User: The target is a bacterial secondary thiamine-phosphate synthase enzyme, with this sequence: MQTWSKTLTVATPGRGTTDISARVQAVVERSGVQQGLCNVFIHHTSASLIVCENADPQVREDLERFMARLIPDGDPILGHVDEGPDDMPSHVRSVLTATTLTFPVSRGRVPLGTWQGIYLWEHRRAGHGRKVTVTVQGETRMAR
The starting design is a 63-residue minibinder: GLEELAEEAMSLMDDPQDKEDLREALQEAEEEGYSDALTREIIENFIKFAITRKRFGASSKDR

Predicted complex (target, then binder):
């Protein structure tokens, strides 16, 4: 049983999704774990994690438009306004999505389906440097 | 090359924390053995980040 951990710095160009699948897989491959679990944890309250279809970018565009309608910037119901109109909506979006994701590790990688990507979803309008910790734990020998 | 692209990204950022974030990502790329294609994508995201930061301003603090 081995445990490997690496913290990634993800630059986001603003509100939207950033594919982190390749960076997560690189940590898993470097760990040497062949069978086990991979946990992904984001260190922020205004950005979050999703698994989403990776084939048609319209899917993520639609998700963004849906969230913008559900929790618009500057929504008057929100009392926390000191950090701008997009801050409290970003917290709500993060609460509605995931701060952490856990994946199986099999044959030395996360067995993502053909159309699955792991995305960091930036909810603030300005770009940020976001921290994500990938922790891999499991056996380093192939299961028979 | 990638060195020139990284220097471009660094020159676009004024905040010391943003520069440190780029250095950490480049160190990660080296330590984890990322392909040139992945490293380029990472640096290009920092360039886009720097541009967006200027557009929306640094007044947006994040917690």
């Amino acid at each position: 049983m081995q445990t490997w951990s690496k913290t990634l710095t993800v630059a986001t160009p603003g509100r939207g999704t950033t594919d982190i699948s390749a960076r997560v897989q690189a940590v898993v491959e470097r760990s040497g774990v062949q069978q086990g679990l991979c946990n992904v944890f984001i260190h922020h309250t205004s950005a979050s994690l999703i698994v989403c279809e990776n084939a048609d970018p319209q899917v993520r565009e639609d998700l963004e438009r849906f969230m913008a309608r559900l929790i618009p910037d500057g929504d008057p119901i929100l009392g926390h306004v000191d950090e701008g109109p997009d801050d409290m909506p970003s917290h709500v979006r993060s609460v509605l999505t995931a701060t952490t994701l856990t994946f199986p590790v099999s044959r030395g990688r996360v067995p993502l389906g053909t159309w699955q990507g792991i995305y960091l979803w930036e909810h603030r309008r300005a770009g940020h440097g976001r921290k994500v910790t990938v922790t891999v734990q499991g056996e380093t020998r192939m299961a028979r | 090359g990638l060195e020139e692209l990284a220097e471009e990204a660094m020159s676009l950022m004024d905040d010391p924390q943003d520069k440190e974030d780029l250095r950490e990502a480049l160190q990660e790329a080296e330590e984890e053995g990322y392909s040139d294609a992945l490293t380029r994508e990472i640096i290009e995201n920092f360039i886009k980040f720097a541009i967006t930061r200027k557009r929306f301003g640094a007044s947006s603090k994040d917690r």
Where does it sit?

Expert: Its second helix lies along the target strand bearing Lys6, Leu8 and Thr9, near the target's Arg23 and Lys131. Its third helix covers target residues Ala11, Pro13 and Arg125 to His128, and its tail reaches Arg130 and Glu83. Every structure and effect on binding described here comes from computation, not experiment.

User: The binder's Glu28 rests against target Lys6 and Leu8 and forms a salt bridge with Arg23. What does Glu28Asn do?

Expert: It scores below the starting design, which remains the current lead. Asn28 hydrogen-bonds to Lys6, but the salt bridge disappears, as does binder Glu24's hydrogen bond to Thr9. A neutral amide probably suits this positively charged patch less well than an acid.

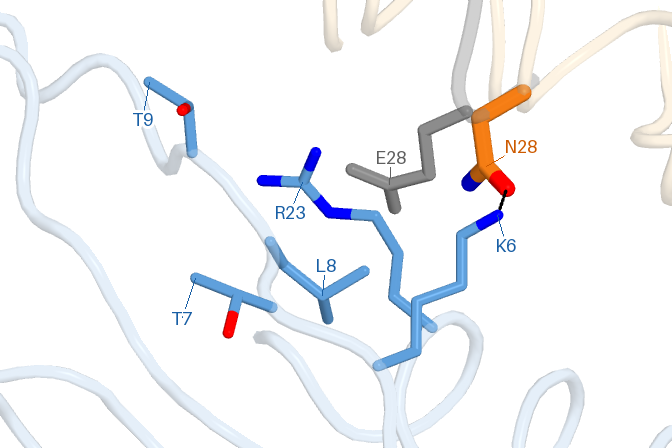
Glu28Asn beside target Lys6, Leu8 and Arg23, with the old side chain gray, the new one orange and target residues blue. The close-ups each come from a single predicted structure, whose polar contacts are dashed; the text goes by what most predictions agree on, which may be fewer bonds.

User: Ser60, in the binder's tail, only grazes target Arg124 and His128. How does Ser60Val fare?

Expert: It outperforms the starting design in silico and becomes the current lead. Val60 hydrogen-bonds to His128 through its backbone. Serine has the same backbone groups, so branched valine may help indirectly, by restricting the tail's shape.

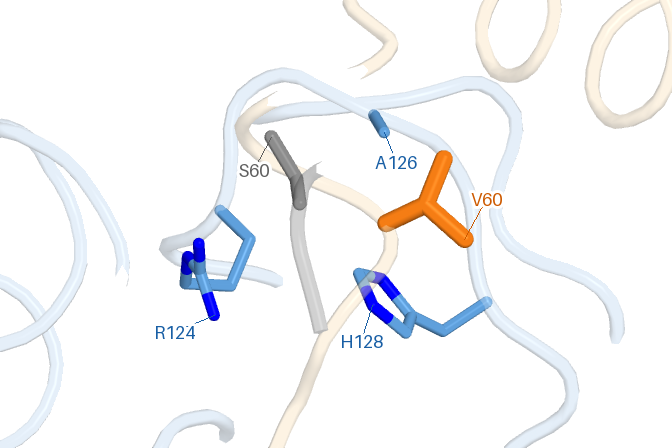
Ser60Val with target Arg124, Ala126 and His128.

User: In the binder's third helix, Thr52 contacts target Pro13 and Ala126 and hydrogen-bonds to the Gly127 backbone. What about Thr52Ser?

Expert: It scores about level with the current lead, so threonine stays. Ser52 loses the Ala126 contact but still touches Pro13, and hydrogen-bonds to the backbones of both Pro13 and Gly127. The shared hydroxyl seems to matter more than threonine's methyl.

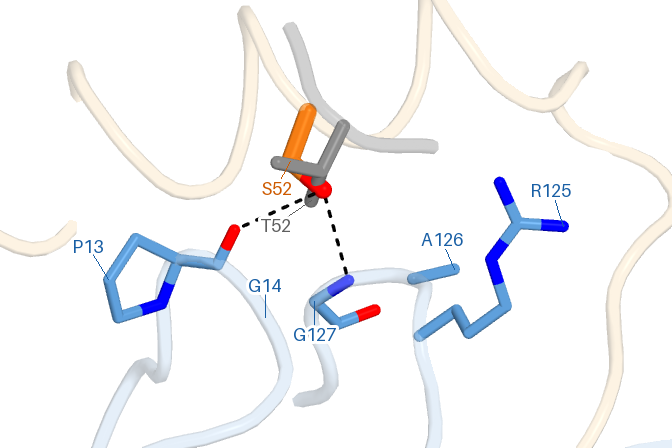
Thr52Ser with target Pro13, Ala126 and Gly127.

User: Back at binder Glu28, with its contacts to target Lys6, Leu8 and Arg23, what happens with Glu28Pro?

Expert: This candidate underperforms the current lead in silico and is dropped. Pro28 merely brushes Lys6, and binder Glu24 loses its bonds to Thr9 and Lys131. Proline removes the charge and probably distorts the helix too.

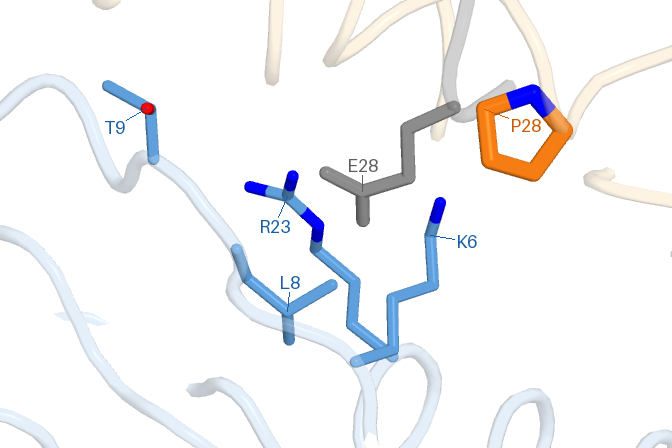
Glu28Pro with target Lys6, Leu8, Thr9 and Arg23.

User: Next is Asp21Trp+Glu28Asp+Asp62Asn. Binder Asp21 touches target Thr9 and pairs with Lys131, while Glu28 sits as before. Asp62 touches His128, hydrogen-bonds to Ser46 and pairs with Arg124 and Arg130, but lies near the like-charged Asp87.

Expert: The combination scores above the current lead and replaces it. Trp21 spreads over target Thr9, His128 and Gly129. Asp28 keeps the Lys6 and Leu8 contacts, forms a salt bridge with Lys6 and hydrogen-bonds to the Thr9 backbone. Asn62 stays against His128 and hydrogen-bonds to Arg130 and the Gly129 backbone. Broader packing, a closer-fitting acid and relief from Asp87 repulsion could each contribute, but no substitution can be credited alone.

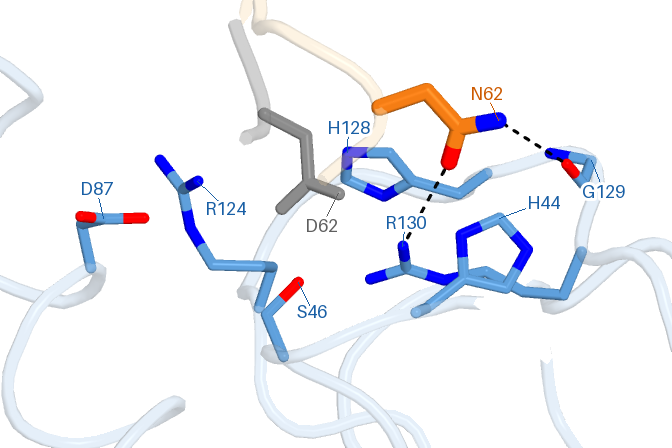
Asp62Asn with target Ser46, Asp87, Arg124, His128, Gly129 and Arg130.

User: Binder Thr52 now touches target Pro13 and still bonds to the Gly127 backbone. How does Thr52Val compare?

Expert: It scores far below the current lead, which keeps threonine. Val52 still touches Pro13, but the hydrogen bond is gone, along with binder Arg53's contact with Gly127. Valine has nearly threonine's shape, which points to the missing hydroxyl as the cause.

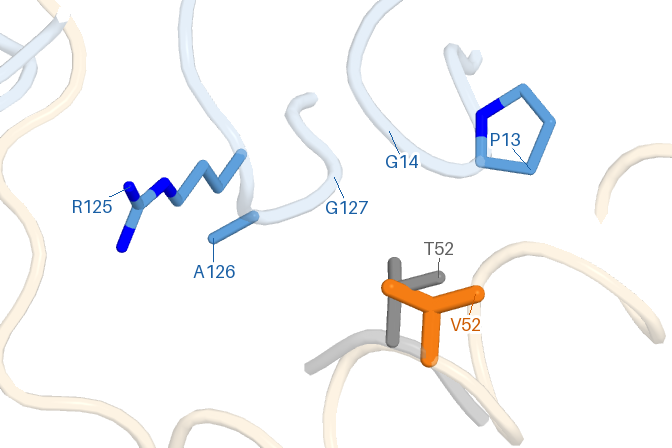
Thr52Val with target Pro13 and Gly127.

User: The binder's Asn45 hydrogen-bonds to the backbone of target Ala11 and leans on Pro13. What comes of Asn45Tyr?

Expert: The candidate underperforms by a wide margin in silico and is set aside. Tyr45 reaches Pro13 and Thr18 but gives up the hydrogen bond, and binder Phe49 loses contact with Ala11. The ring may be too bulky to let the helix settle against the strand.

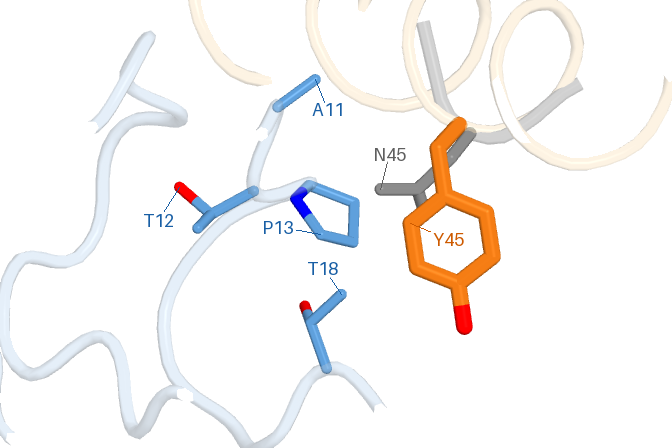
Asn45Tyr with target Ala11, Pro13 and Thr18.

User: Further along that helix, binder Phe56 lies against target Arg125 and Ala126. And Phe56Asn?

Expert: It scores well below the current lead, so phenylalanine stays. Asn56 hardly reaches either residue, and binder Thr52 and Arg53 both let go of Gly127. The broad ring probably holds this end of the helix against the target loop, which a small polar group cannot do.

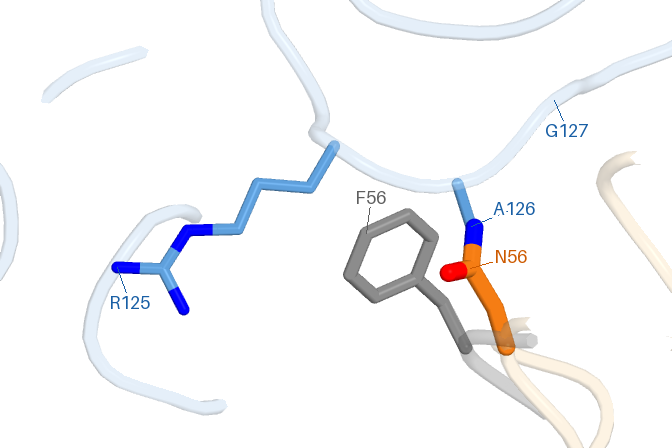
Phe56Asn with target Arg125, Ala126 and Gly127.

User: Binder Asn62 touches target His128 and hydrogen-bonds to Gly129 and Arg130. What is predicted for Asn62Tyr?

Expert: A large drop relative to the current lead, which stands. Tyr62 only skims Gly129 and Arg130, with neither hydrogen bond. This spot appears to suit a compact polar group, while tyrosine holds its hydroxyl much farther out.

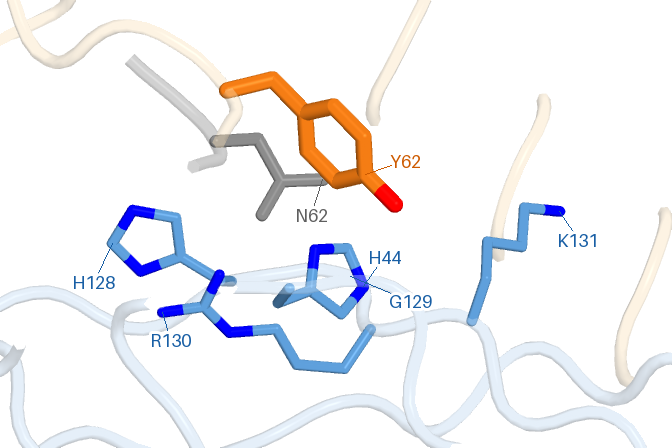
Asn62Tyr with target His128, Gly129 and Arg130.

User: The binder's Glu24 touches and hydrogen-bonds to target Thr9 and forms a salt bridge with Lys131. What does Glu24Arg do?

Expert: It badly underperforms the current lead in silico and is not kept. Arg24 finds no stable partner, and binder Asp28 loses its hold on Leu8 and Thr9. Reversing the charge next to Lys131 likely turns attraction into repulsion and loosens the helix.

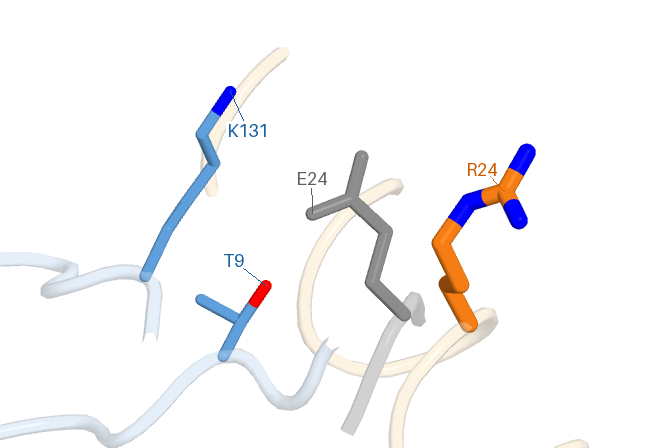
Glu24Arg with target Thr9 and Lys131.

User: Consider Glu24Asp+Ala25Phe+Phe49Tyr. Binder Glu24 has those same partners, Ala25 scarcely meets target Thr9, and Phe49 nestles against Ala11, Thr12, Gly127 and His128.

Expert: Together they score far below the current lead and are discarded. The binder adopts a different pose, with Phe25 on Thr9 and Gly129, Asp24 just grazing Thr9, and Tyr49 making no lasting contact. The shorter acid, the added bulk or the new hydroxyl could each be responsible.

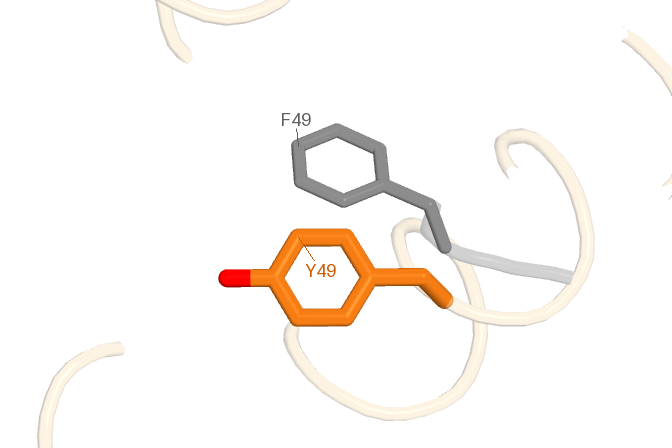
Phe49Tyr with the old binder laid onto the new pose, where no target residue is close enough to draw.

User: What about Thr52Asp, where the binder's threonine meets target Pro13 and the Gly127 backbone?

Expert: Threonine stays, as this candidate also scores far below the current lead. Asp52 keeps both interactions, though binder Asn45 loses Pro13 and Arg53 loses Gly127. The contacts alone don't explain so large a drop. Partly burying a charge may be costly here, which would fit the tolerance of serine.

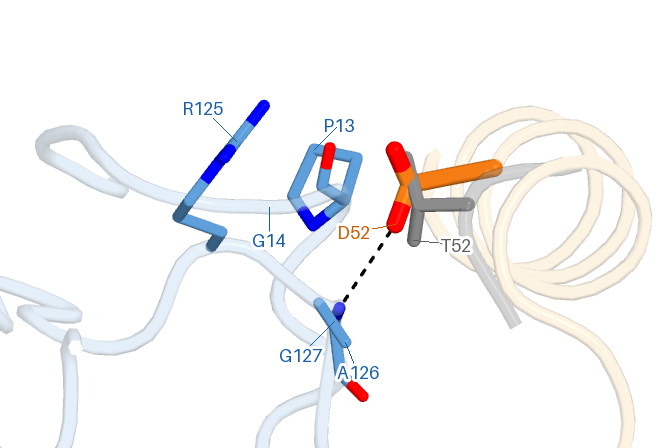
Thr52Asp with target Pro13, Gly14 and Gly127.

User: Binder Asp28 contacts target Leu8, pairs with Lys6 and bonds to the Thr9 backbone. How does Asp28Asn fare?

Expert: It underperforms heavily in silico, leaving the current lead in place. No reliable pose emerges, so its contacts cannot be described. Asparagine is almost the same size as aspartate, which suggests the negative charge matters, in agreement with Glu28Asn.

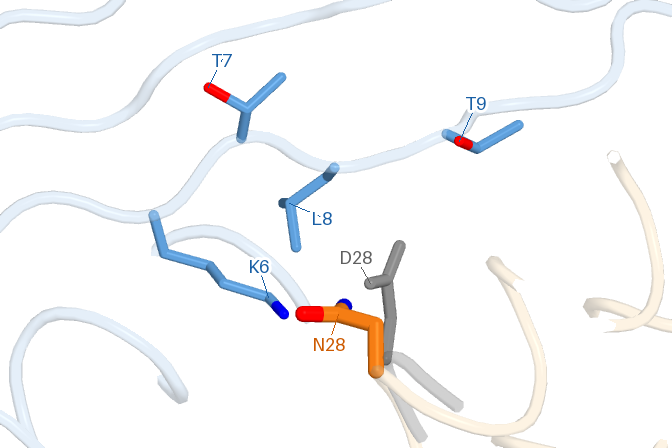
Asp28Asn laid onto the earlier design's pose, with target Lys6, Leu8 and Thr9.

User: Now Trp21Arg+Leu38Gln+Phe49Gln. Binder Trp21 covers target Thr9, His128 and Gly129, Leu38 touches Ala22, and Phe49 meets Ala11, Thr12, Gly127 and His128.

Expert: This set scores far below the current lead and goes no further. The binder's placement is too uncertain to read contacts from. Turning these nonpolar side chains polar plausibly removes much of the packing, but their individual effects cannot be separated.

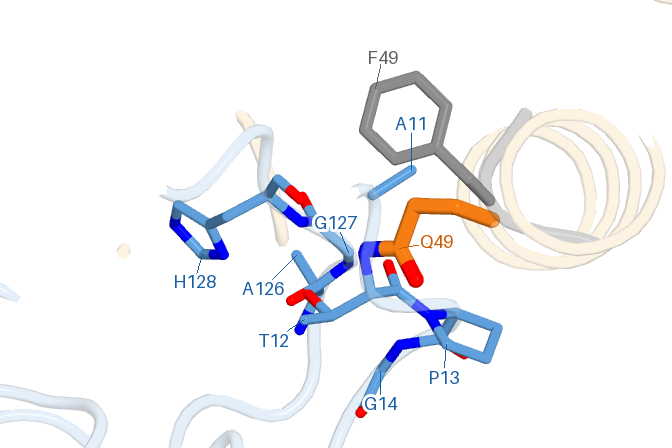
Phe49Gln laid onto the earlier design's pose, with target Ala11, Thr12, Gly127 and His128.

User: What happens with Phe49Met alone, at that same spot among target Ala11, Thr12, Gly127 and His128?

Expert: It outperforms the current lead in silico and takes its place. Met49 keeps the same partners. Binder Asp28 and Tyr34 gain polar bonds to Arg23, and Thr52 gains one to the Pro13 backbone, while Asn45 loses its bond to Ala11 and Lys61 its salt bridge with Glu83. Flexible, nonpolar methionine may fit between the target's strands more easily than a rigid ring.

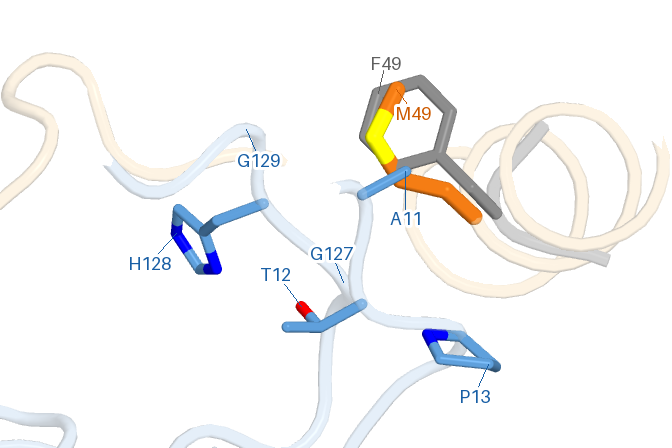
Phe49Met with target Ala11, Thr12, Gly127 and His128.

User: And Asp28Arg+Asn45Gln+Asn62Lys? Binder Asp28 engages target Lys6, Leu8, Thr9 and Arg23, Asn45 touches Pro13, and Asn62 meets His128, Gly129 and Arg130.

Expert: The candidate scores far below the current lead and is dropped. It yields no dependable pose. Placing positive charges beside Lys6, Arg23 and Arg130 is a likely cause, though no single substitution can be blamed.

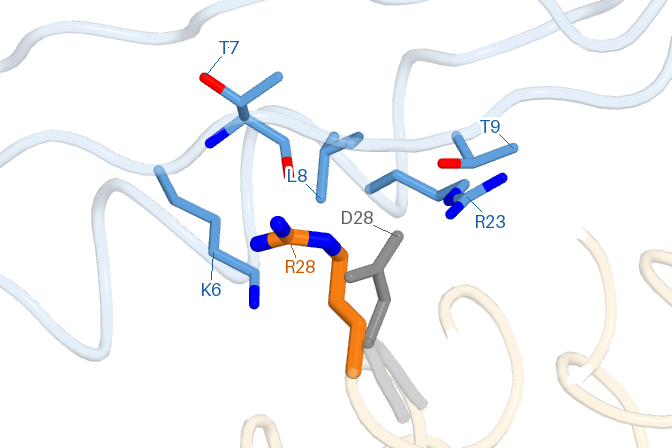
Asp28Arg laid onto the earlier design's pose, with target Lys6, Leu8, Thr9 and Arg23.

User: Which design is best overall?

Expert: The one carrying Asp21Trp+Glu28Asp+Phe49Met+Ser60Val+Asp62Asn. It scores far above the starting design, and its interface is predicted with confidence. Its sequence is: GLEELAEEAMSLMDDPQDKEWLREALQDAEEEGYSDALTREIIENFIKMAITRKRFGASVKNR

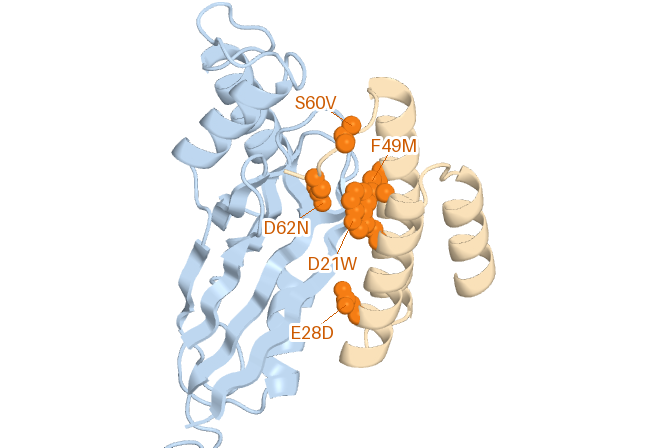
The final complex, with the target pale blue, the binder pale orange and side chains that differ from the start as orange spheres.

User: What does this target want from a binder?

Expert: On the binder's second helix, the predictions favor acids: Glu24 facing target Thr9 and Lys131, and Asp28 facing Lys6 and Arg23. On the third helix, they favor compact, polar Asn45 near Pro13, flexible, nonpolar Met49 between Ala11 and His128, a small hydroxyl side chain at 52 for the loop backbone, and aromatic Phe56 over Arg125 and Ala126.

In the tail, they favor Val60, although it makes no steady contact in the final model, and a compact polar residue at 62 beside Gly129 and Arg130. Trp21 adds packing over Thr9 and His128, but its benefit, like those of Asp28 and Asn62 over the original residues, is seen only in combination.

They argue against a positive charge at 24, losing the acid at 28, tyrosine at 45 or 62, valine or aspartate at 52, and a small polar residue at 56.